# Minibinder variants against bacterial peptide deformylase 1

The target is bacterial peptide deformylase 1.

Target sequence: MAIRNLRFNDDEILRKKCRVVDDINDRIKVLVEDMIETMYENNGVGLASPQVGILKRIFVVDAMDGAGSRVFINPEILEKSGEQTDEEGCLSLPGRHKPVKRANKIKIKALDVNGNEFVLDAEGFLARAIQHEYDHLEGVLFIDHEL

Starting binder sequence: PPGETPAERRKRLSYELMQAFIQHRNAGFLYRKLARKVADAGEGPSPAERARLIELLRIVAENAALIAELERMLAQ

A model of the two together, with the target as the first chain:
């Protein structure tokens, strides 16, 4: 398990769409562990796999809500409601931040590292972090959003 | 900062508080992970590991103090 190199700025990989994970094997589990360590080493609250050079539908989040790190494999946002506006930054765009409007509440479905499906209702900062990381899987960066 | 309104001050301090929480949490995690690795090896930390452990504890302590100060300022 190791810290992975971040991809930055105009790296084309950050603009590519990620592929569905067909098999959650030991290599995927190692990747997830490496992503969590890389997120913490870089003082992040989230990390998506394109940011470490991997085009799979995987992201991790720790929103400082007492749940520790959360893993989302093959995520699907089922519902969005409300709105919030607050500052965002990104480990792949160092030194940049701006206000971004997001849904205040979301319902998201995903797989955990054991392949078990779960549904999470998220609100506020957790919902913001999840929407930010979900965008990375579609090649969308926070700077793309108009205020 | 000159010309800062009370509302702007609260937003700035709240942002700084969030950043301090992030650094405190992350340094704590990295410390515990390295400390566990060293303990599992059973040979005590190398000089590099010792230096890293000390640095991580310093970051934890500094951000704990900063959190306390920022919380006090926001309560005013």
């Amino acid at each position: 398990m190791a810290i992975r190199n971040l991809r930055f700025n105009d790296d084309e990989i950050l603009r590519k769409k990620c592929r569905v994970v067909d098999d959650i094997n030991d290599r995927i589990k190692v990747l997830v562990e490496d992503m969590i360590e890389t997120m913490y080493e870089n003082n992040g609250v989230g990390l998506a796999s394109p940011q470490v050079g991997i085009l799979k539908r995987i992201f991790v989040v720790d929103a400082m809500d007492g749940a520790g790190s959360r893993v989302f494999i093959n995520p699907e946002i089922l519902e969005k409601s409300g709105e919030q506006t607050d500052e965002e930054g990104c480990l792949s765009l160092p030194g940049r931040h701006k206000p971004v409007k997001r849904a205040n509440k979301i319902k998201i479905k995903a797989l955990d590292v054991n392949g078990n499906e779960f549904v999470l209702d998220a609100e506020g900062f957790l919902a913001r972090a999840i929407q930010h990381e979900y965008d990375h899987l579609e090649g969308v960066l926070f700077i793309d959003h108009e205020l | 900062p000159p010309g800062e309104t009370p509302a702007e001050r609260r937003k700035r301090l709240s942002y700084e508080l969030m950043q301090a929480f992030i650094q405190h949490r992350n340094a704590g995690f990295l410390y515990r992970k390295l400390a566990r690795k060293v303990a599992d090896a059973g040979e005590g930390p190398s000089p590099a590991e010792r230096a890293r452990l000390i640095e991580l504890l310093r970051i934890v302590a500094e951000n704990a103090a900063l959190i306390a100060e920022l919380e006090r300022m926001l309560a005013q």

All structures and binding outcomes described here are computed predictions, not measurements.

## 1. R25T

The edit R25T, in the binder's first helix, is predicted to be damaging. In the starting design, R25 lies against target Y40, D62 and M64, forms a salt bridge with D62, and hydrogen-bonds to the target backbone at G44 and D62. With threonine, the binder cannot be placed reliably, probably because this short, branched side chain lacks the reach to replace those contacts. The starting design remains the parent sequence, against which the next variant is compared.

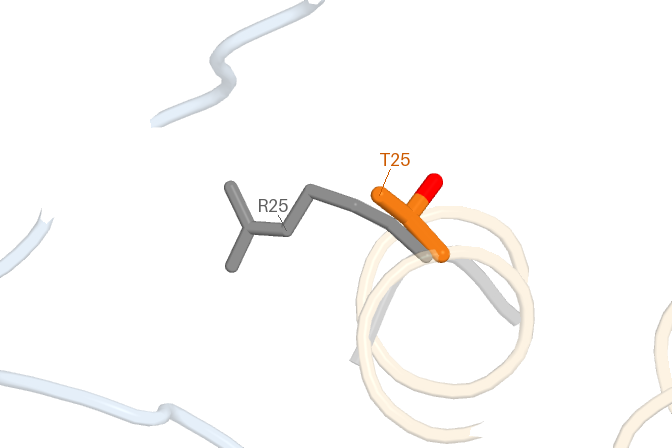
R25T is shown with the old binder laid onto the new pose, the old side chain gray and the new one orange; target residues, blue in close-ups, are too distant to appear. Throughout, dashed lines are the polar contacts of just the one model drawn; only those that persist from model to model count as bonds in the text.

## 2. K33R

K33R, further along the first helix, is predicted to be tolerated, with no clear gain or loss. Binder K33 touches target E37 and forms a salt bridge with it, whereas arginine pairs with target E33. Binder R25 also loses its backbone hydrogen bonds to target G44 and D62, along with its packing against D62. Exchanging one acidic partner for another may explain the even result. The parent sequence keeps K33.

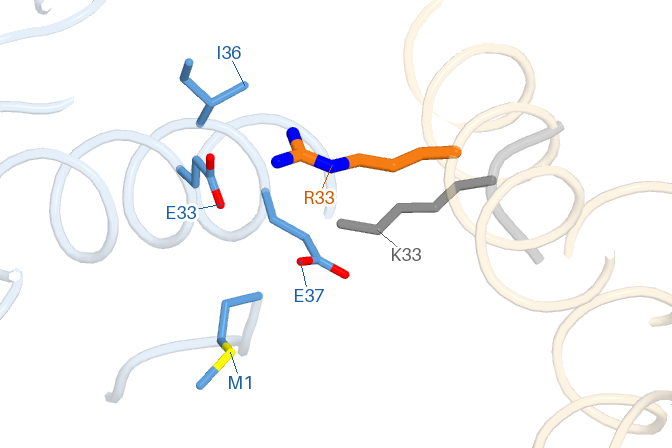
K33R is shown with target M1, E33, I36 and E37.

## 3. F29V

With F29V, the modelled interface improves greatly. Phenylalanine and valine both rest against target Y40 from the first helix, so the changes in contacts lie elsewhere. Binder K11 gains a salt bridge with target E87, and binder Y15 meets target H97. Binder N26 trades its hydrogen bond to target N43 for packing, and binder R25 loses its bond to the backbone of target G44.

A plausible reading is that a smaller hydrophobic group still covers Y40 while letting the far end of the helix settle against the target. An edit can thus matter well beyond its neighbours. F29V is carried forward.

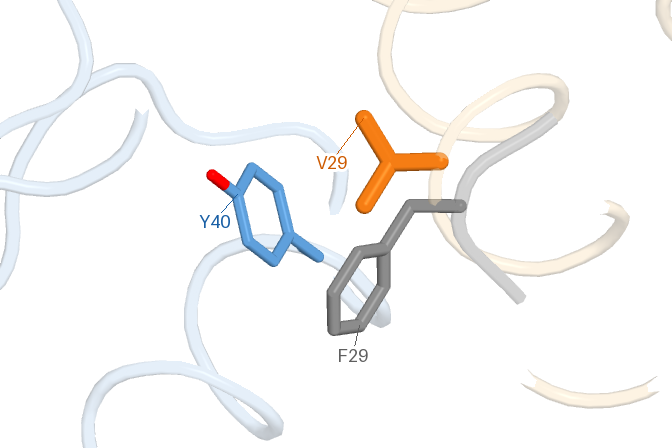
F29V is shown beside target Y40.

## 4. L30R

L30R brings a large predicted loss. In the parent sequence, this first-helix leucine sits against target Y40 and E41; with arginine, no dependable binding arrangement emerges. A positive charge near E41 might look attractive, but the result suggests that the site depends on leucine's nonpolar shape, which can fit against an aromatic ring and the carbon portion of a glutamate. L30 stays.

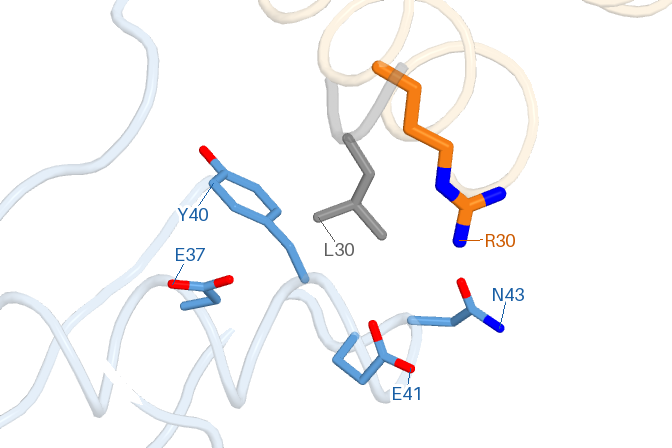
L30R is shown with target E37, Y40, E41 and N43.

## 5. Q23R

Q23R is predicted to be advantageous. Both glutamine and arginine lean on target N43, a loop residue, from the binder's first helix. Elsewhere, the salt bridge between binder K11 and target E87 disappears, so the contacts do not explain the gain. Q23R joins F29V in the parent sequence.

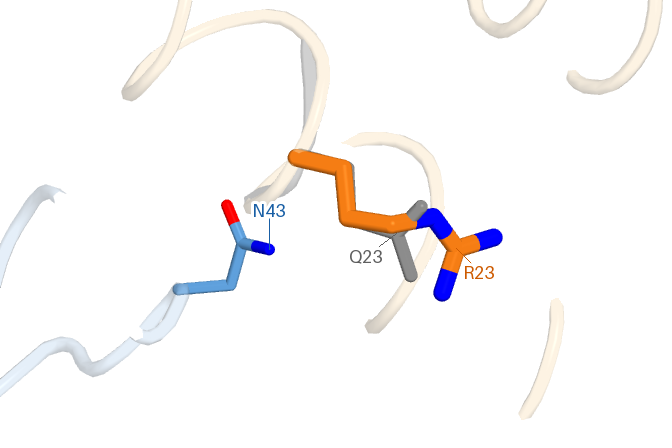
Q23R is shown beside target N43.

## 6. N26E+L30P

The modelled interface deteriorates sharply with N26E+L30P. In the parent sequence, N26 rests on target Y40 and hydrogen-bonds to the backbone of target Y40 and G44, while L30, a turn away, contacts target Y40 and E41. The variant has no trustworthy placement.

Either edit could be responsible. Glutamate lacks asparagine's amide hydrogen-bond donor, and proline tends to disrupt a helix because its backbone nitrogen carries no hydrogen. Neither is kept.

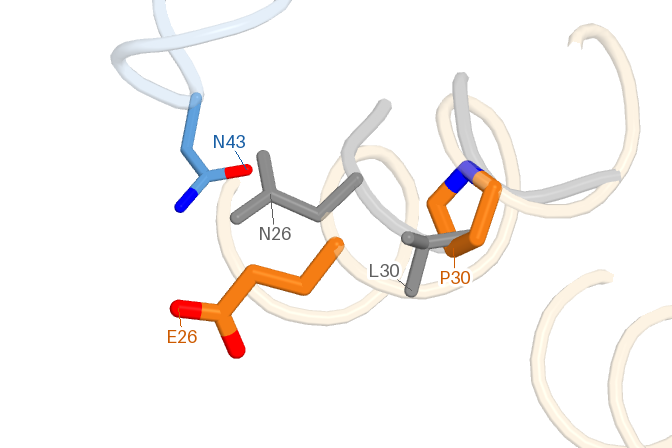
N26E+L30P is shown with target N43, with the old binder laid onto the new pose.

## 7. R52T

R52T, in the second helix, gives a predicted loss. Binder R52 forms a salt bridge with E41 on a target helix, while threonine makes no lasting contact with the target. Being short and neutral, it presumably offers neither the reach nor the charge for that pairing. The parent sequence retains R52.

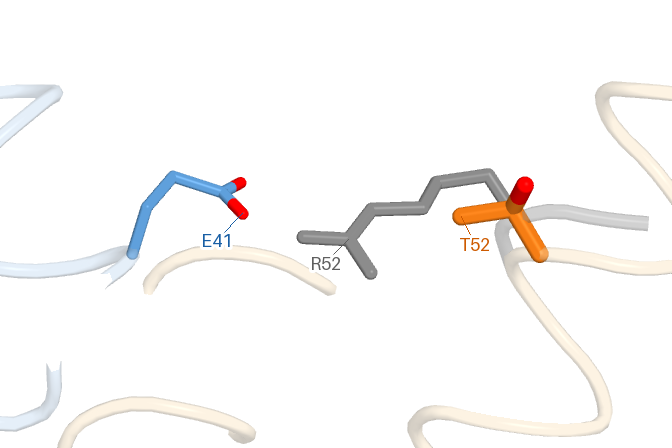
R52T is shown with target E41.

## 8. V29S

V29S is predicted to be severely damaging. Valine lies against target Y40, but with serine the binder's position becomes uncertain. Set beside F29V, this suggests that shrinking residue 29 helps only while enough nonpolar surface remains to meet the tyrosine. Serine is both smaller and more polar than valine, and either property could matter. V29 stays.

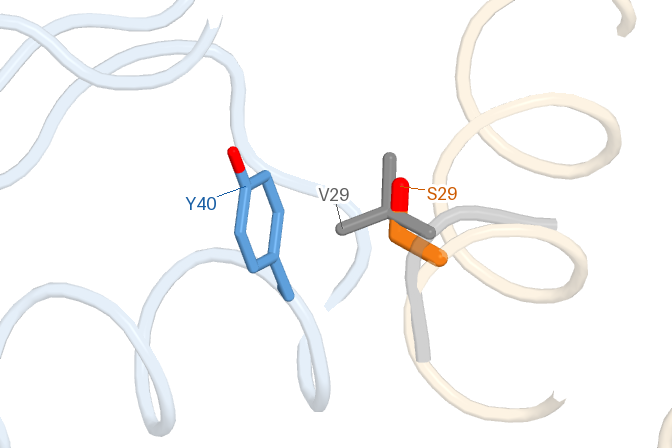
V29S is shown beside target Y40.

## 9. R25H

R25H produces a large predicted gain. Arginine forms a salt bridge with target D62, hydrogen-bonds to its backbone, and presses against both D62 and target M64. Histidine preserves the packing against these loop residues and hydrogen-bonds to the D62 side chain instead. Binder N26 meanwhile loses its bond to the backbone of target Y40.

The salt bridge therefore appears dispensable. A compact ring may fit here with less strain than a long, flexible arginine, while supplying reach and surface that threonine lacks. R25H enters the parent sequence.

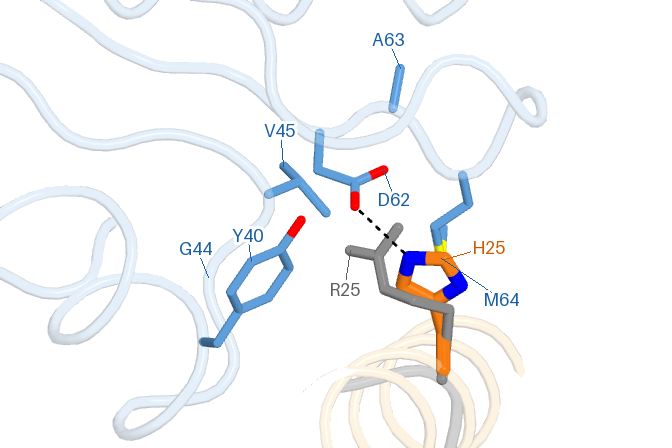
R25H is shown with target Y40, G44, V45, D62, A63 and M64.

## 10. Y15W+M18L

The modelled interface improves with Y15W+M18L, both in the first helix. Binder Y15 contacts target E87 and H97, and the broader tryptophan ring keeps these while extending to E88 on the target strand. Binder M18 only grazes target M64, whereas leucine settles against target F125, a natural hydrophobic partner. Both edits plausibly improve packing, but neither is tested alone, so the credit belongs to the pair. Both are carried forward.

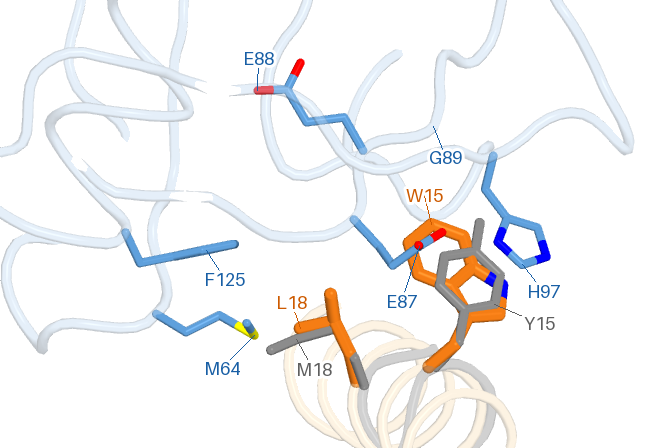
Y15W+M18L is shown with target M64, E87, E88, G89, H97 and F125.

## 11. F21Y

F21Y leaves the modelled interface essentially unchanged. Either aromatic ring, projecting from the first helix, makes only glancing contact with target M64. The added hydroxyl gains no target partner, which fits a position at the rim of the interface. The parent sequence keeps F21.

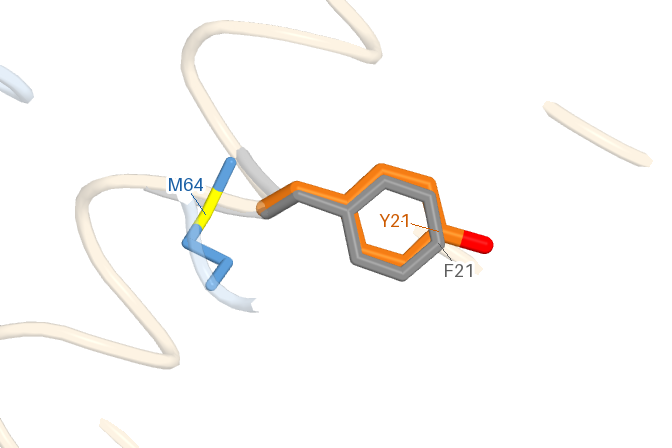
F21Y is shown near target M64.

## 12. K11R+N26L

A large predicted loss follows K11R+N26L. In the current parent sequence, K11 again has a salt bridge with target E87, and arginine preserves it. Leucine at binder position 26 touches target Y40, N43 and G44, but cannot make asparagine's side-chain hydrogen bond to the G44 backbone. Binder R23 also loses contact with target N43.

The missing hydrogen bond makes N26L the likelier cause, although this pair cannot clear K11R. Both edits are dropped.

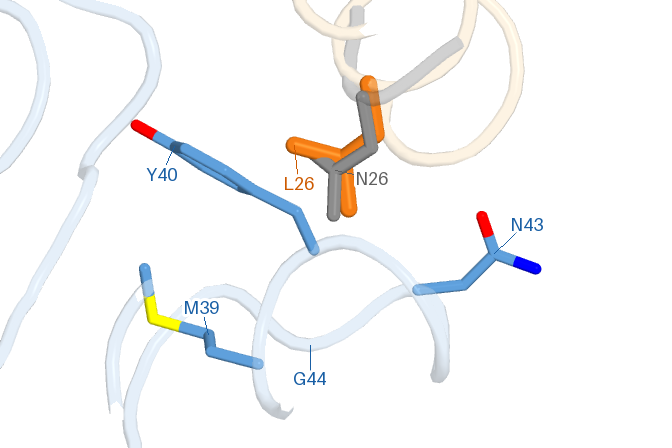
The N26L edit is shown with target M39, Y40, N43 and G44.

## 13. N26Y

N26Y is predicted to be strongly damaging. Asparagine contacts target Y40 and the G44 backbone. Tyrosine spreads across target Y40, N43, G44, V45, D62 and M64, and hydrogen-bonds to the backbone at G44 and D62. However, the binder shifts, and its H25 loses both its hydrogen bond and its packing with target D62.

The bulky ring seems to win its contacts at the expense of its neighbour and of the overall fit. More contacts at one residue need not make a better interface. N26 stays.

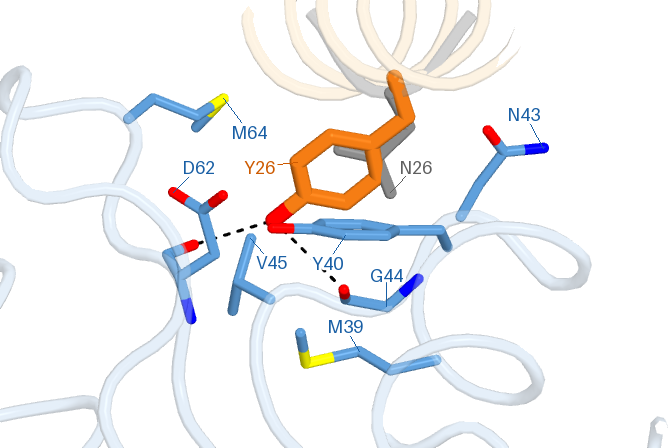
N26Y is shown with target M39, Y40, N43, G44, V45, D62 and M64.

## 14. L30A

With L30A, the modelled interface deteriorates greatly. Leucine spans target Y40 and E41, and trimming it to a methyl group leaves the binder without a reliable docking position. Alanine suits helices well, so lost packing is a likelier explanation than a disrupted fold. Together with L30R, this points to a need for a sizeable hydrophobic side chain. L30 is retained.

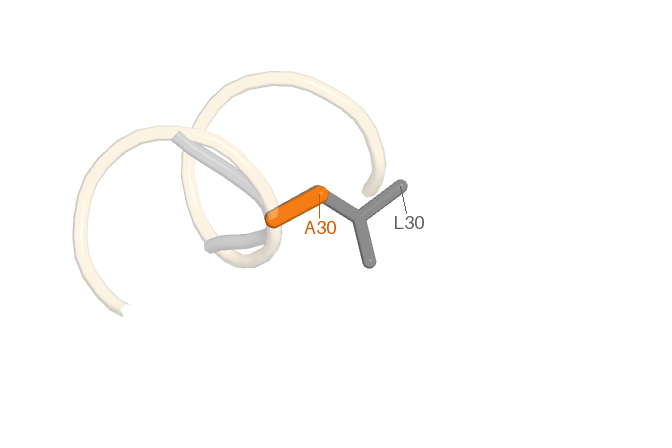
L30A is shown with the old binder laid onto the new pose and no target residue near enough to draw.

## 15. N26K

N26K also gives a large predicted loss. Where asparagine nestles against target Y40 and bonds to the backbone of target G44, lysine leaves the complex poorly defined. Lysine can donate hydrogen bonds, so that ability alone seems insufficient; its length and charge may both be hard to accommodate here. The parent sequence is unchanged.

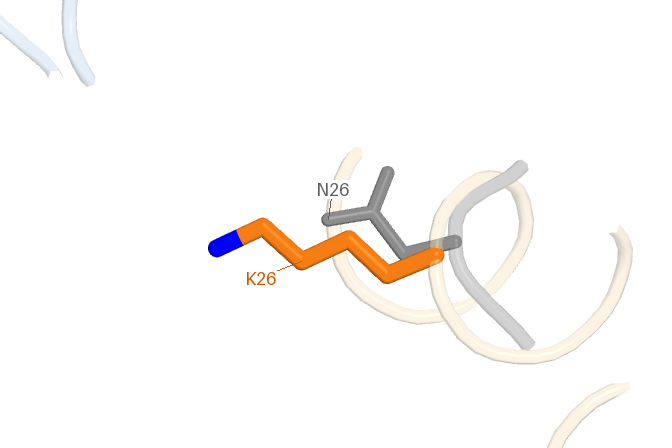
N26K is shown with the old binder overlaid on the new pose and no target residue within drawing range.

## 16. R10K+E69K

R10K+E69K is predicted to be tolerated, with no clear benefit. Binder position 10 is in the first helix and position 69 in the second, and neither engages the target consistently before or after the edits. That probably explains why a pair that includes a charge reversal has so little effect. Neither edit is carried forward.

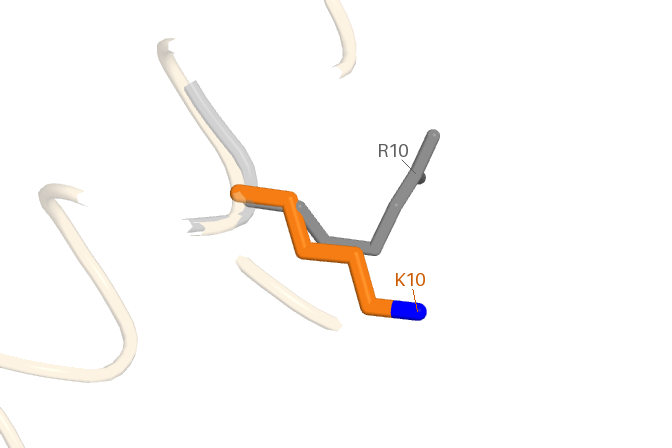
The R10K edit is shown with no target residue close enough to appear.

## 17. I22R+N26Y

I22R+N26Y is predicted to be highly damaging. Binder I22, in the first helix, lies against target N43, V45 and M64; arginine keeps these partners and adds a hydrogen bond to the N43 backbone. Binder Y26 retains asparagine's links to target Y40 and G44, extends to N43, D62 and M64, and bonds to the D62 backbone. Meanwhile, binder R23 loses its packing against target N43, as does binder H25 against target D62.

N26Y alone already causes a large predicted loss. I22R does not rescue it, and its own effect remains unknown. Both edits are discarded.

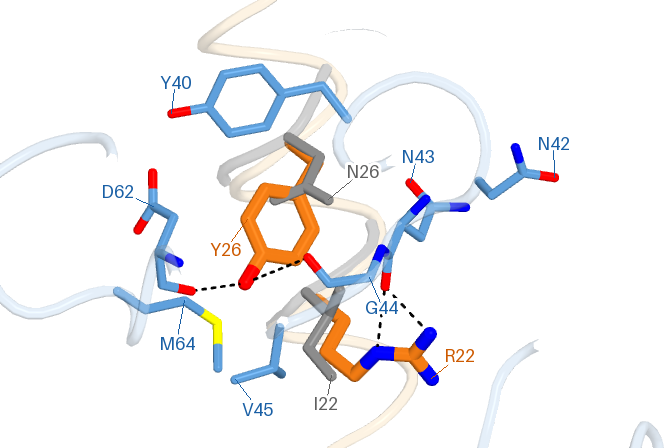
I22R+N26Y is shown with target Y40, N42, N43, G44, V45, D62 and M64.

## 18. V60I

V60I is predicted to be neutral. Neither valine nor isoleucine at this second-helix position holds a contact with the target, so a modest increase in hydrophobic bulk presumably has little bearing on the interface. The parent sequence keeps V60.

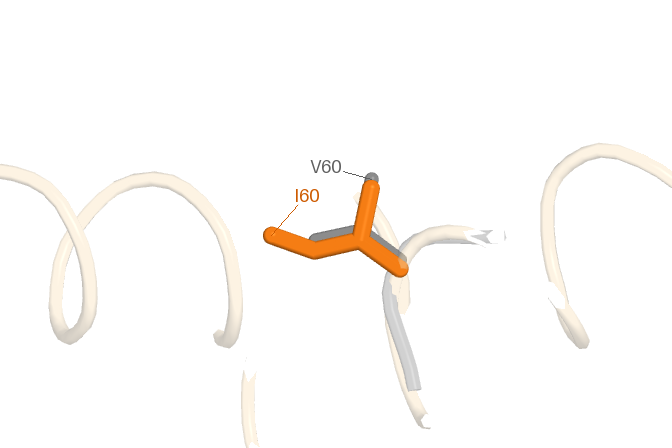
V60I is shown with no target residue near enough to include.

## The final design

The best design overall carries Y15W+M18L+Q23R+R25H+F29V. It represents a large predicted gain over the start, and its interface is modelled with confidence.

Final binder sequence: PPGETPAERRKRLSWELLQAFIRHHNAGVLYRKLARKVADAGEGPSPAERARLIELLRIVAENAALIAELERMLAQ

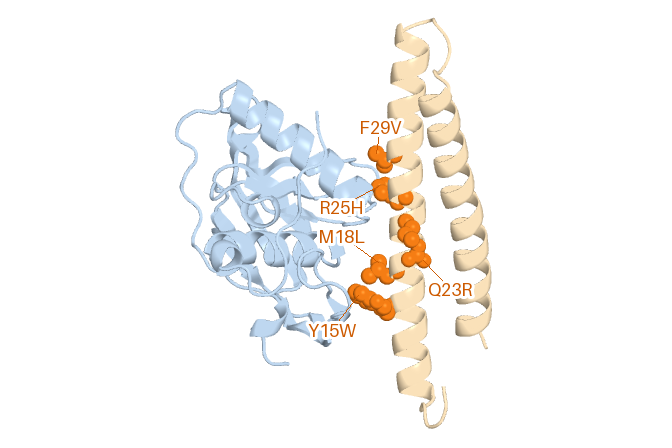
The whole final complex is shown with the target pale blue, the binder pale orange, and side chains that differ from the start as orange spheres.

## What this target wants from a binder

The predictions favor an interface carried mainly by the binder's first helix, with positions 25, 26, 29 and 30 the most sensitive of those tested. At 25, histidine does best, hydrogen-bonding to target D62 and lying against M64. At 26, they favor asparagine, a small neutral amide that bonds to the backbone of target G44. Against target Y40, they favor hydrophobic side chains of particular sizes: compact valine at 29 and the longer leucine at 30.

Around this centre, binder I22 meets target N43, V45 and M64, and arginine is preferred to glutamine at binder position 23. Binder W15 and L18 are favored as a pair, placing a broad ring against target E87, E88 and H97 and an aliphatic group against F125. Positive side chains at binder positions 11, 33 and 52 pair with target E87, E37 and E41 respectively, although only at 52 is removal of the charge tested.

The predictions argue against threonine at binder positions 25 and 52, bulky or charged replacements at 26, phenylalanine or serine at 29, and alanine or arginine at 30. Leucine at 26 and proline at 30 are also suspect, though they, like glutamate at 26, appear only in paired edits. The edits tried at the rim or away from the target offer no clear predicted benefit. Above all, the predictions favor side chains that fit their own site while leaving the rest of the helix well seated.